# Mutations in an antibody Fv designed against MimD

The target was MimD, the propane 2-monooxygenase effector subunit from an unclassified Arthrobacter: MNEMVFGSGAGSSNMCGVTLMNNQNGYVVAEVMGRKPGVKLVEFPSMIRVDSTETLTFDFAEIGEELGQDFDQTDFEEIMSTHYGRMVHFDDRTMLFANPEEAAEYIGFDLMPVQP

The starting Fv, with VH and VL each numbered sequentially: VH: EVQLVESGPALVKPTQTLTLTCSFSGFSVDDDDIGASWIRQPPGKALEWLALIISDPIDIYITYSSSLKTRLTISKDTSKSQVVLTMTNMDPVDTATYYCARWERPKNTAISTYDLWGRGTLVTVSS VL: QPVLTQPPSASGTPGQRVTISCSGSSSNTDYGRVSWYQQVPGTAPKLLIYGNNKRLSGVPDRFSGSKSATSASLAISGLQSEDEADYYCAAWFIGGNIELVFGGGTKLTVL

This is the structural model for those sequences.
């Protein structure tokens, strides 16, 4: 039996991150994010984890350009299995914050509730 | 210089438990995202993957060969930069060279591979 | 149990191009990306190709990999005598128990 055990510090760490399916879309998102300063990638056989000590911005236009096709919030949600940190959704991107106070700067503008 | 060194007994009797240690040198001992596997090769036969462990401050991921999983335990001792495999109930068919290999990303890619292997250690199981 | 099948042997003369195939026993969506390893007898395996077609740094460009919907292939162009070795493909099986599968290996002889 295979075993994956996520760390107890995910919701309370000074980090944020997502776990993506290790398929073509997940691989492309991970490659785009891995080029950015401060982003750490960890590949598992069926998943890729993308972590940062600051902020992750998943810019859908940037990802779509790398894929060679349109990419939107629905496509992102199809490949994201879990996350930790404060997630904020926009029409054109999803942001994930290691410091919840930085996420609060977006409250009351174009914000949606953080979704599980 | 980056190296992996396998250590353990050269001879094991049937039914005994084998313990193998893979020591990492030339890495930072604080590198918490080291992934490692054990792979074996019976004399004159194909490579057979046994187990993978990936661990970092966030997660521990372990997977085993389905045919051997009830006999295998893999663990990591980060304080010693070691990965340990135990294999219970050894049998003469388990005679093989046992390799450890690093699971690591080459060159800023999202893809990990076994890019570094130890020299292997021959374990003979004989009564 | 998942299987990757390779021809048991292959041969060529210096300067020729040789290909080695690797195919899975179940649906191609059950396997991850393919890697290729070279093993000179008496030594540990050495990674050549990963991610289906990416060459590890330091591997000569006469080694190349490819993958189609149903199989993968290692090609060696400009064959040289030092290419005589065993070659293994490998891929993660993700259609059940997550485990790495090696092919049965191909003994390449340079004539």
């Amino acid at each position: 039996m295979n075993e994956m055990v996520f760390g107890s510090g995910a919701g309370s760490s000074n980090m944020c991150g997502v776990t993506l399916m290790n398929n073509q879309n997940g691989y492309v998102v991970a490659e785009v994010m891995g080029r950015k300063p401060g982003v750490k990638l960890v590949e598992f056989p069926s998943m890729i984890r993308v972590d940062s000590t600051e902020t992750l911005t998943f810019d859908f236009a940037e990802i779509g350009e790398e894929l060679g096709q349109d990419f939107d919030q629905t496509d992102f949600e199809e490949i994201m299995s879990t996350h930790y940190g404060r997630m904020v959704h926009f029409d054109d991107r999803t942001m994930l914050f290691a410091n919840p106070e930085e996420a609060a700067e977006y409250i009351g503008f174009d914000l949606m509730p953080v979704q599980p | 210089e980056v190296q992996l060194v396998e250590s353990g007994p050269a001879l094991v009797k049937p039914t005994q438990t084998l313990t193998l240690t893979c020591s990492f040198s030339g890495f930072s001992v604080d590198d918490d995202d080291i992934g490692a596997s054990w792979i074996r090769q019976p004399p004159g036969k194909a490579l057979e993957w046994l187990a993978l462990i990936i661990s970092d401050p966030i997660d521990i991921y372990i997977t085993y060969s389905s045919s051997l999983k009830t006999r295998l335990t893999i663990s990591k001792d980060t304080s010693k930069s070691q990965v340990v495999l135990t294999m219970t109930n050894m049998d003469p068919v388990d005679t093989a060279t046992y390799y450890c290999a690093r699971w690591e990303r080459p060159k800023n890619t999202a893809i990990s591979t076994y890019d570094l292997w130890g020299r292997g250690t021959l374990v003979t199981v004989s009564s | 149990q998942p299987v990757l099948t390779q021809p048991p042997s292959a041969s060529g003369t210096p300067g020729q191009r040789v290909t080695i195939s690797c195919s899975g026993s179940s649906s191609n969506t059950d396997y991850g990306r393919v890697s290729w390893y070279q093993q000179v007898p008496g030594t540990a395996p050495k990674l050549l190709i990963y991610g289906n077609n990416k060459r590890l740094s330091g591997v000569p460009d006469r080694f190349s990999g490819s993958k189609s919907a149903t199989s993968a292939s290692l090609a060696i162009s400009g064959l040289q005598s030092e290419d005589e070795a065993d070659y293994y493909c490998a891929a993660w099986f993700i259609g059940g128990n997550i485990e790495l599968v090696f092919g049965g290996g191909t003994k390449l002889t340079v004539l």

All structures and binding effects described here were predicted by computation, and none was measured.

1. The predicted effect of VH Y61L on affinity was strongly detrimental. In the starting design, Tyr61 of CDR-H2 lay against target Met4, Phe44 and Pro45, bridging the target's N-terminal loop and the end of a strand. The leucine variant could not be placed reliably on the target, so its contacts could not be read. Leucine is also hydrophobic, but it is shorter and lacks a flat ring, which suggests that this patch needed the reach and shape of an aromatic. The starting design remained the running best.

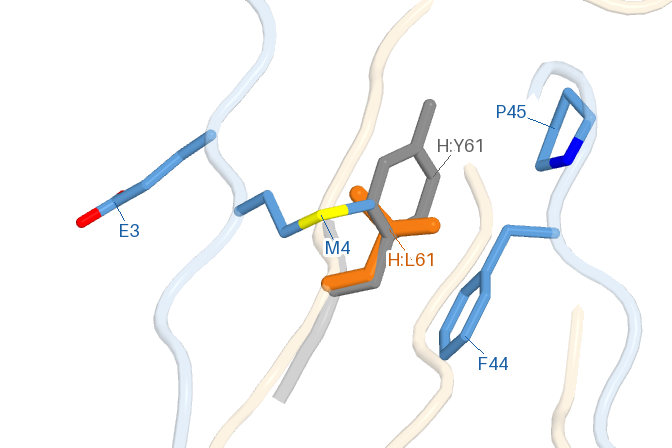
VH Y61L laid onto the starting design's pose near target Met4, Phe44 and Pro45, with the old side chain gray, the new one orange and target residues blue. Here and below, any dashes link polar atoms that lie close in one sampled model; a bond that most other predictions lack is treated as absent in the text.

2. The VH D59A variant's predicted affinity for the target increased. Asp59, in CDR-H2, had touched target Phe6 and formed a salt bridge with target Arg49. Alanine kept the Phe6 contact and gave up the bridge, while VH Arg105 gained a hydrogen bond to the backbone of target Leu41. A charged group pays a price for shedding water beside a hydrophobic ring, and with VH Asp56 already paired to Arg49, this bridge may not have repaid that price. D59A was carried forward in the new running best.

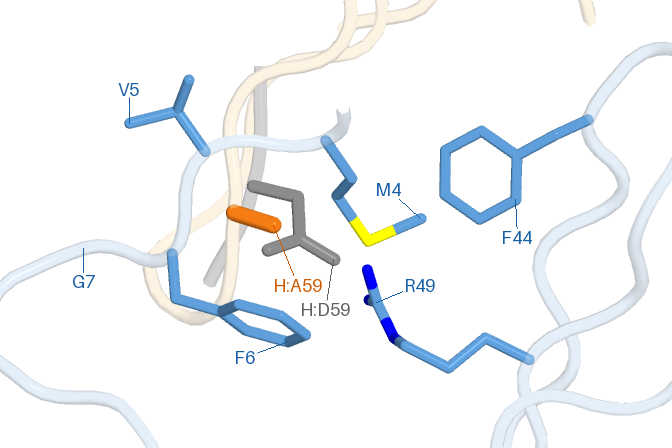
VH D59A with target Met4, Phe6, Phe44 and Arg49.

3. For the VH W103R variant, the computed binding affinity improved. Tryptophan at this CDR-H3 position had donated a hydrogen bond to the backbone of target Glu43. Arginine preserved that bond and added a salt bridge to the glutamate's side chain. Elsewhere, VH Asp32 gained a salt bridge with target Lys40, while VH Ile58 lost contact with target Tyr84 and VH Ser112 stopped resting against Glu43. Engaging both the backbone and the charge of Glu43 was the likely advantage. The running best now carried VH D59A/W103R.

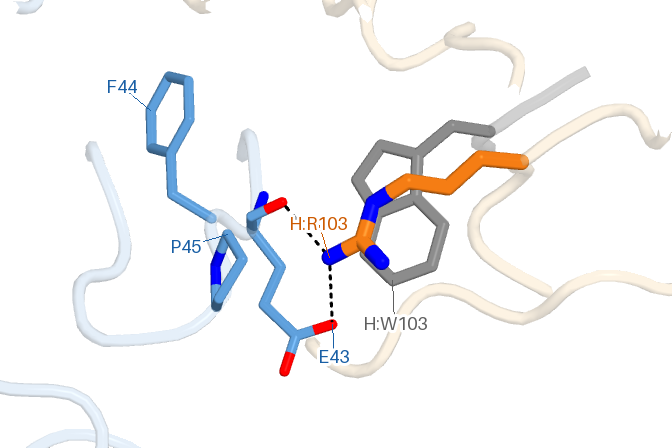
VH W103R with target Glu43, Phe44 and Pro45.

4. When VH R105K was introduced, the model showed essentially steady binding. Arg105, in CDR-H3, lay against target Leu41, and lysine did the same; VH Ile58 also regained its contact with target Tyr84. Both arginine and lysine have a stretch of methylene groups that can cover a leucine, so the guanidinium tip appeared dispensable. The running best kept Arg105.

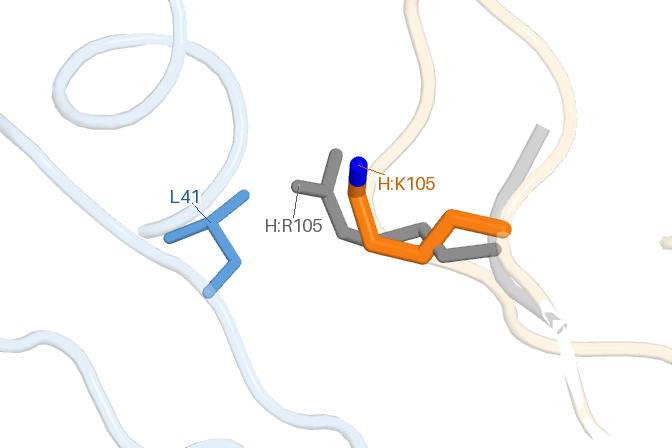
VH R105K beside target Leu41.

5. With VH S112R, binding to the target dropped, according to the model. Ser112, in CDR-H3, used its backbone to hydrogen-bond with target Glu43. Arginine retained this bond and leaned against the glutamate, but it formed no salt bridge, and VH Arg105 lost its contact with target Leu41. The longer side chain probably crowded the loop where it met the target strand. The mutation was not kept.

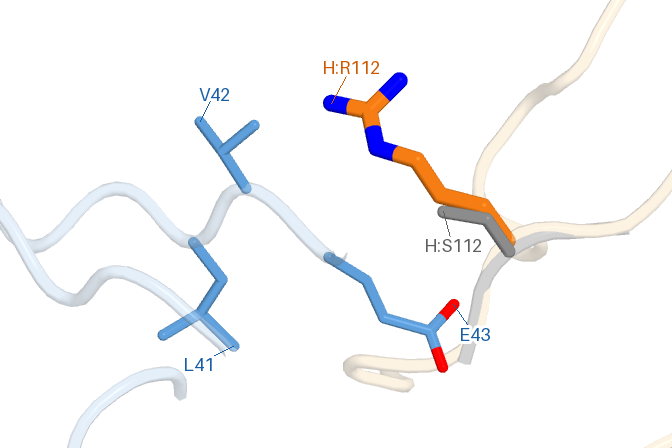
VH S112R with target Leu41, Val42 and Glu43.

6. The modelled effect of VH I58R on affinity was severely detrimental. Ile58, in CDR-H2, nestled among target Phe6, Ala10, Met15, Arg49 and Asp51, with a backbone-to-backbone hydrogen bond to target Gly7. Arginine kept the backbone bond and hydrogen-bonded to target Tyr84, but of the old side-chain partners it retained only Arg49, whose positive charge now sat close to its own. Contacts from VH Ala59 to target Met4 and VH Thr63 to target Asn2 also loosened, although VH Ile62 gained a backbone bond to target Glu3. Lost hydrophobic burial and charge repulsion plausibly outweighed the new bonds. Ile58 stayed.

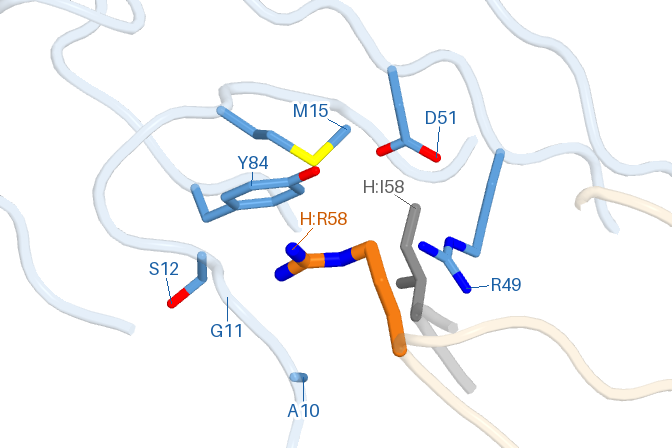
VH I58R with target Ala10, Met15, Arg49, Asp51 and Tyr84.

7. The VL R33K variant's predicted affinity decreased. Arg33, in CDR-L1, had hydrogen-bonded to target Asn22 and formed a salt bridge with target Glu43. Lysine made neither interaction and settled against target Tyr27 instead, while VH Ile58 picked up target Tyr84. Since the charge was unchanged, the result pointed to geometry: arginine's longer reach and forked tip can serve neighbouring partners at once. The running best was unchanged.

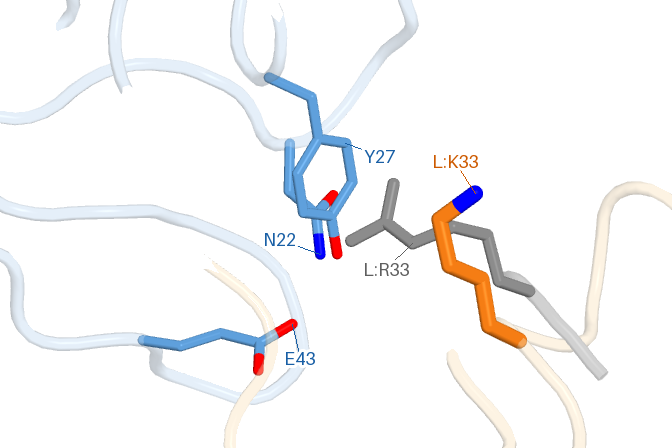
VL R33K with target Asn22, Tyr27 and Glu43.

8. For the VH D56E variant, the computed affinity declined sharply. Asp56, in CDR-H2, formed a salt bridge with target Arg49. Glutamate preserved it and added contacts with target Val42 and Phe44, but it also brought its negative charge near target Asp51. Nearby VH Ile58 lost target Met15 and Asp51 and gained Tyr84. An extra methylene thus seemed enough to introduce repulsion and disturb a neighbour's fit, even with the salt bridge intact. Asp56 was retained.

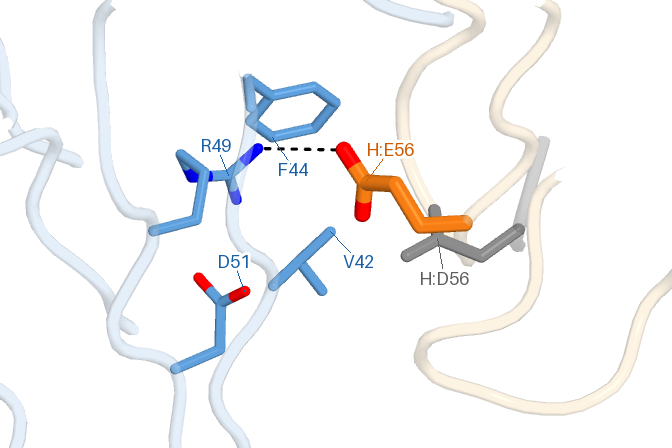
VH D56E with target Val42, Phe44, Arg49 and Asp51.

9. Introducing VH N108H left predicted binding about the same. Asn108, in CDR-H3, only grazed target Glu31, and histidine came no closer to a real interaction. VH Thr63 no longer rested against target Asn2, at no evident cost. Position 108 lay at the rim of the interface, which probably explains why the exchange mattered so little. It was not carried forward.

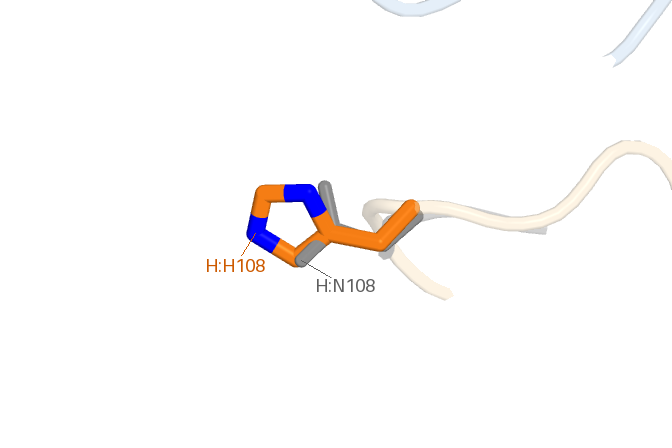
VH N108H, with no target residue near enough to be drawn.

10. With VH R105Q, binding held steady in the model. Glutamine covered target Leu41 as arginine had. Elsewhere, VH Ser112 drew closer to target Glu43, and VH Thr63 lost its hydrogen bond to target Asn2. Read alongside the lysine candidate, this suggested that position 105 supplied a surface for Leu41 and did not need a positive charge. The running best again kept arginine.

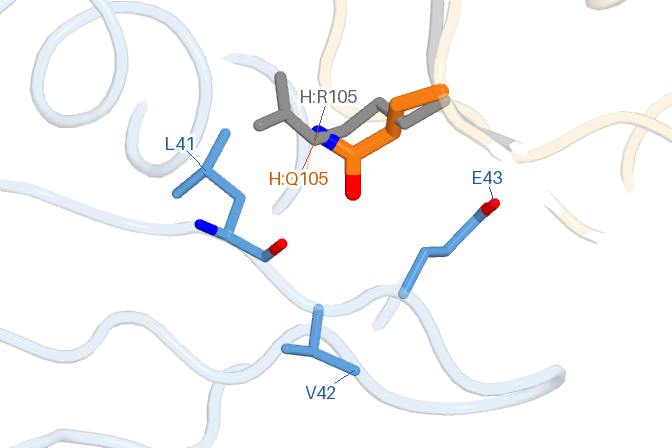
VH R105Q with target Leu41, Val42 and Glu43.

11. For VH I111T, little or no effect on affinity was expected. Ile111, in CDR-H3, lay against Tyr27 on the target's helix, whereas the smaller, more polar threonine only brushed Tyr27 and Glu43. Meanwhile, VL Lys54 gained a salt bridge with target Glu31, and VH Ser112 came to rest against Glu43. Either the Tyr27 contact was worth little or these gains offset its weakening; this candidate could not distinguish the two. Ile111 remained.

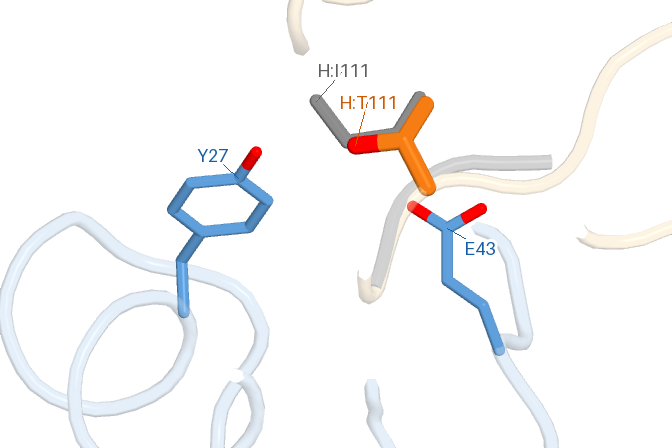
VH I111T with target Tyr27 and Glu43.

12. The VH S112K variant's modelled affinity decreased. Like serine, lysine made the backbone hydrogen bond to target Glu43. Like arginine at this position, it formed no salt bridge and cost VH Arg105 its contact with target Leu41. The repeated pattern supported the idea that a long side chain here unsettled CDR-H3 and gained little from the nearby acid. The running best kept Ser112.

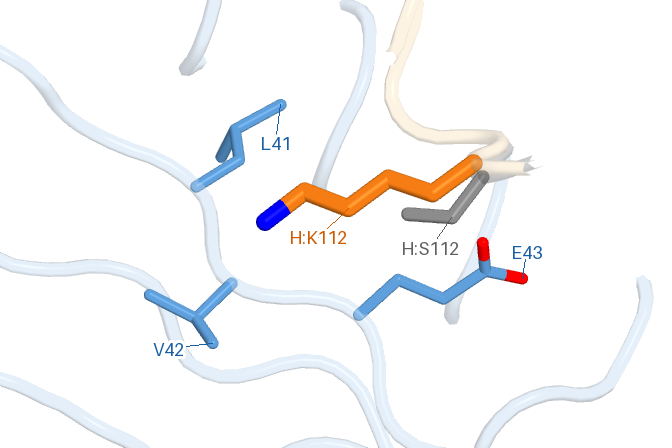
VH S112K with target Leu41, Val42 and Glu43.

13. For the VH S112Y variant, the predicted affinity declined steeply. Tyrosine kept serine's backbone bond to target Glu43, added a hydrogen bond to the backbone of target Leu41, and pressed against target Val42 and Glu43. However, VH Arg103 lost its salt bridge with Glu43, and VH Ala110 no longer lay against target Glu31. The ring apparently made its own contacts at the expense of more valuable ones. Because tyrosine is neutral, size was the simplest explanation covering every replacement of Ser112. Serine stayed.

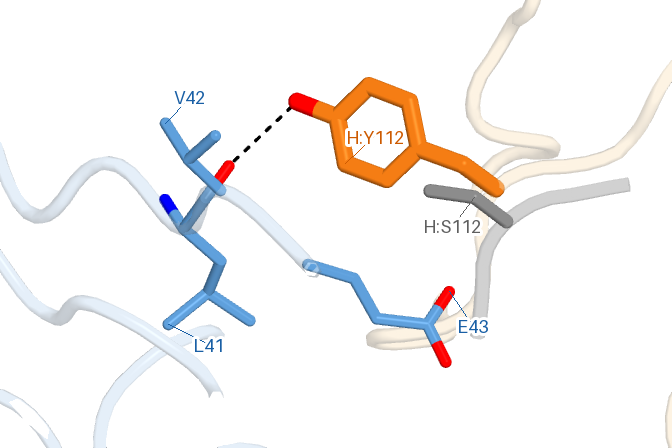
VH S112Y with target Leu41, Val42 and Glu43.

14. When VH R103Y was introduced, the model showed looser binding. Arginine's salt bridge and its hydrogen bond to the backbone of target Glu43 both disappeared, leaving tyrosine in only marginal contact with that residue. The salt bridge to target Lys40 also passed from VH Asp32 to VH Asp33. Arginine had now outperformed both tryptophan and tyrosine, consistent with a site that rewarded a positively charged hydrogen-bond donor over aromatic bulk. The running best kept Arg103.

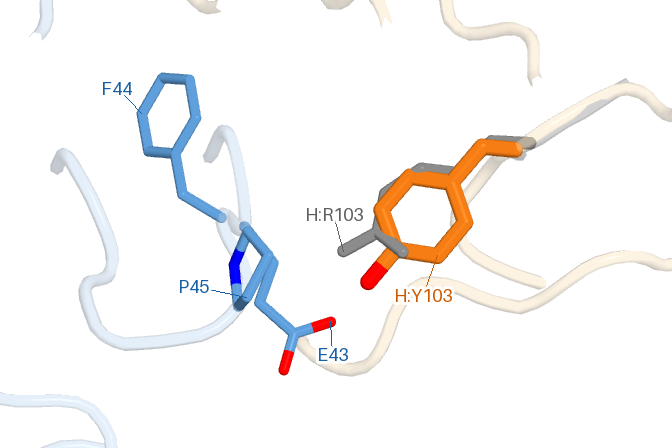
VH R103Y with target Glu43, Phe44 and Pro45.

The best design overall was candidate 3, carrying VH D59A/W103R. It was predicted to bind far better than the starting Fv, with moderate confidence in its modelled interface.

Its sequence was: VH: EVQLVESGPALVKPTQTLTLTCSFSGFSVDDDDIGASWIRQPPGKALEWLALIISDPIAIYITYSSSLKTRLTISKDTSKSQVVLTMTNMDPVDTATYYCARRERPKNTAISTYDLWGRGTLVTVSS VL: QPVLTQPPSASGTPGQRVTISCSGSSSNTDYGRVSWYQQVPGTAPKLLIYGNNKRLSGVPDRFSGSKSATSASLAISGLQSEDEADYYCAAWFIGGNIELVFGGGTKLTVL

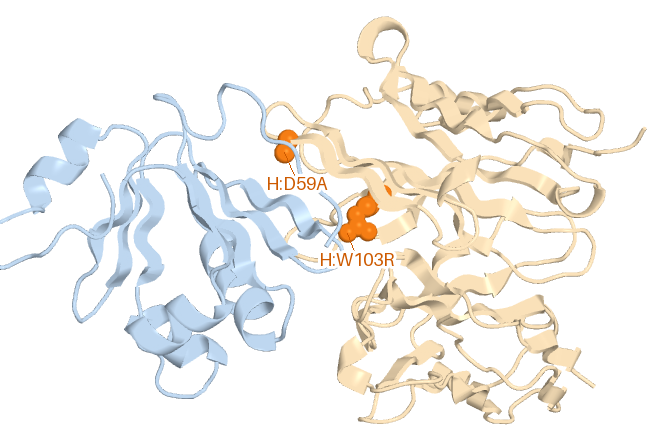
The whole final complex, with the target pale blue, the Fv pale orange and the side chains changed by VH D59A/W103R as orange spheres.

Against this target, the predictions favored a CDR-H2 fitted closely to the N-terminal loop and adjoining strands. That meant an aromatic at VH 61 over target Met4, Phe44 and Pro45, a hydrophobic side chain at VH 58 near target Phe6 and Met15, a small neutral one at VH 59, and a short acid at VH 56 for target Arg49. Around target Glu43, they favored arginine at both VH 103 and VL 33, with a small residue at VH 112 bonding through its backbone. VH 105, 108 and 111 tolerated the replacements tried, without predicted gain. The changes to avoid were losing the ring at VH 61, shortening VL Arg33 to lysine, adding bulk at VH 112, and placing like charges beside target Arg49 or Asp51.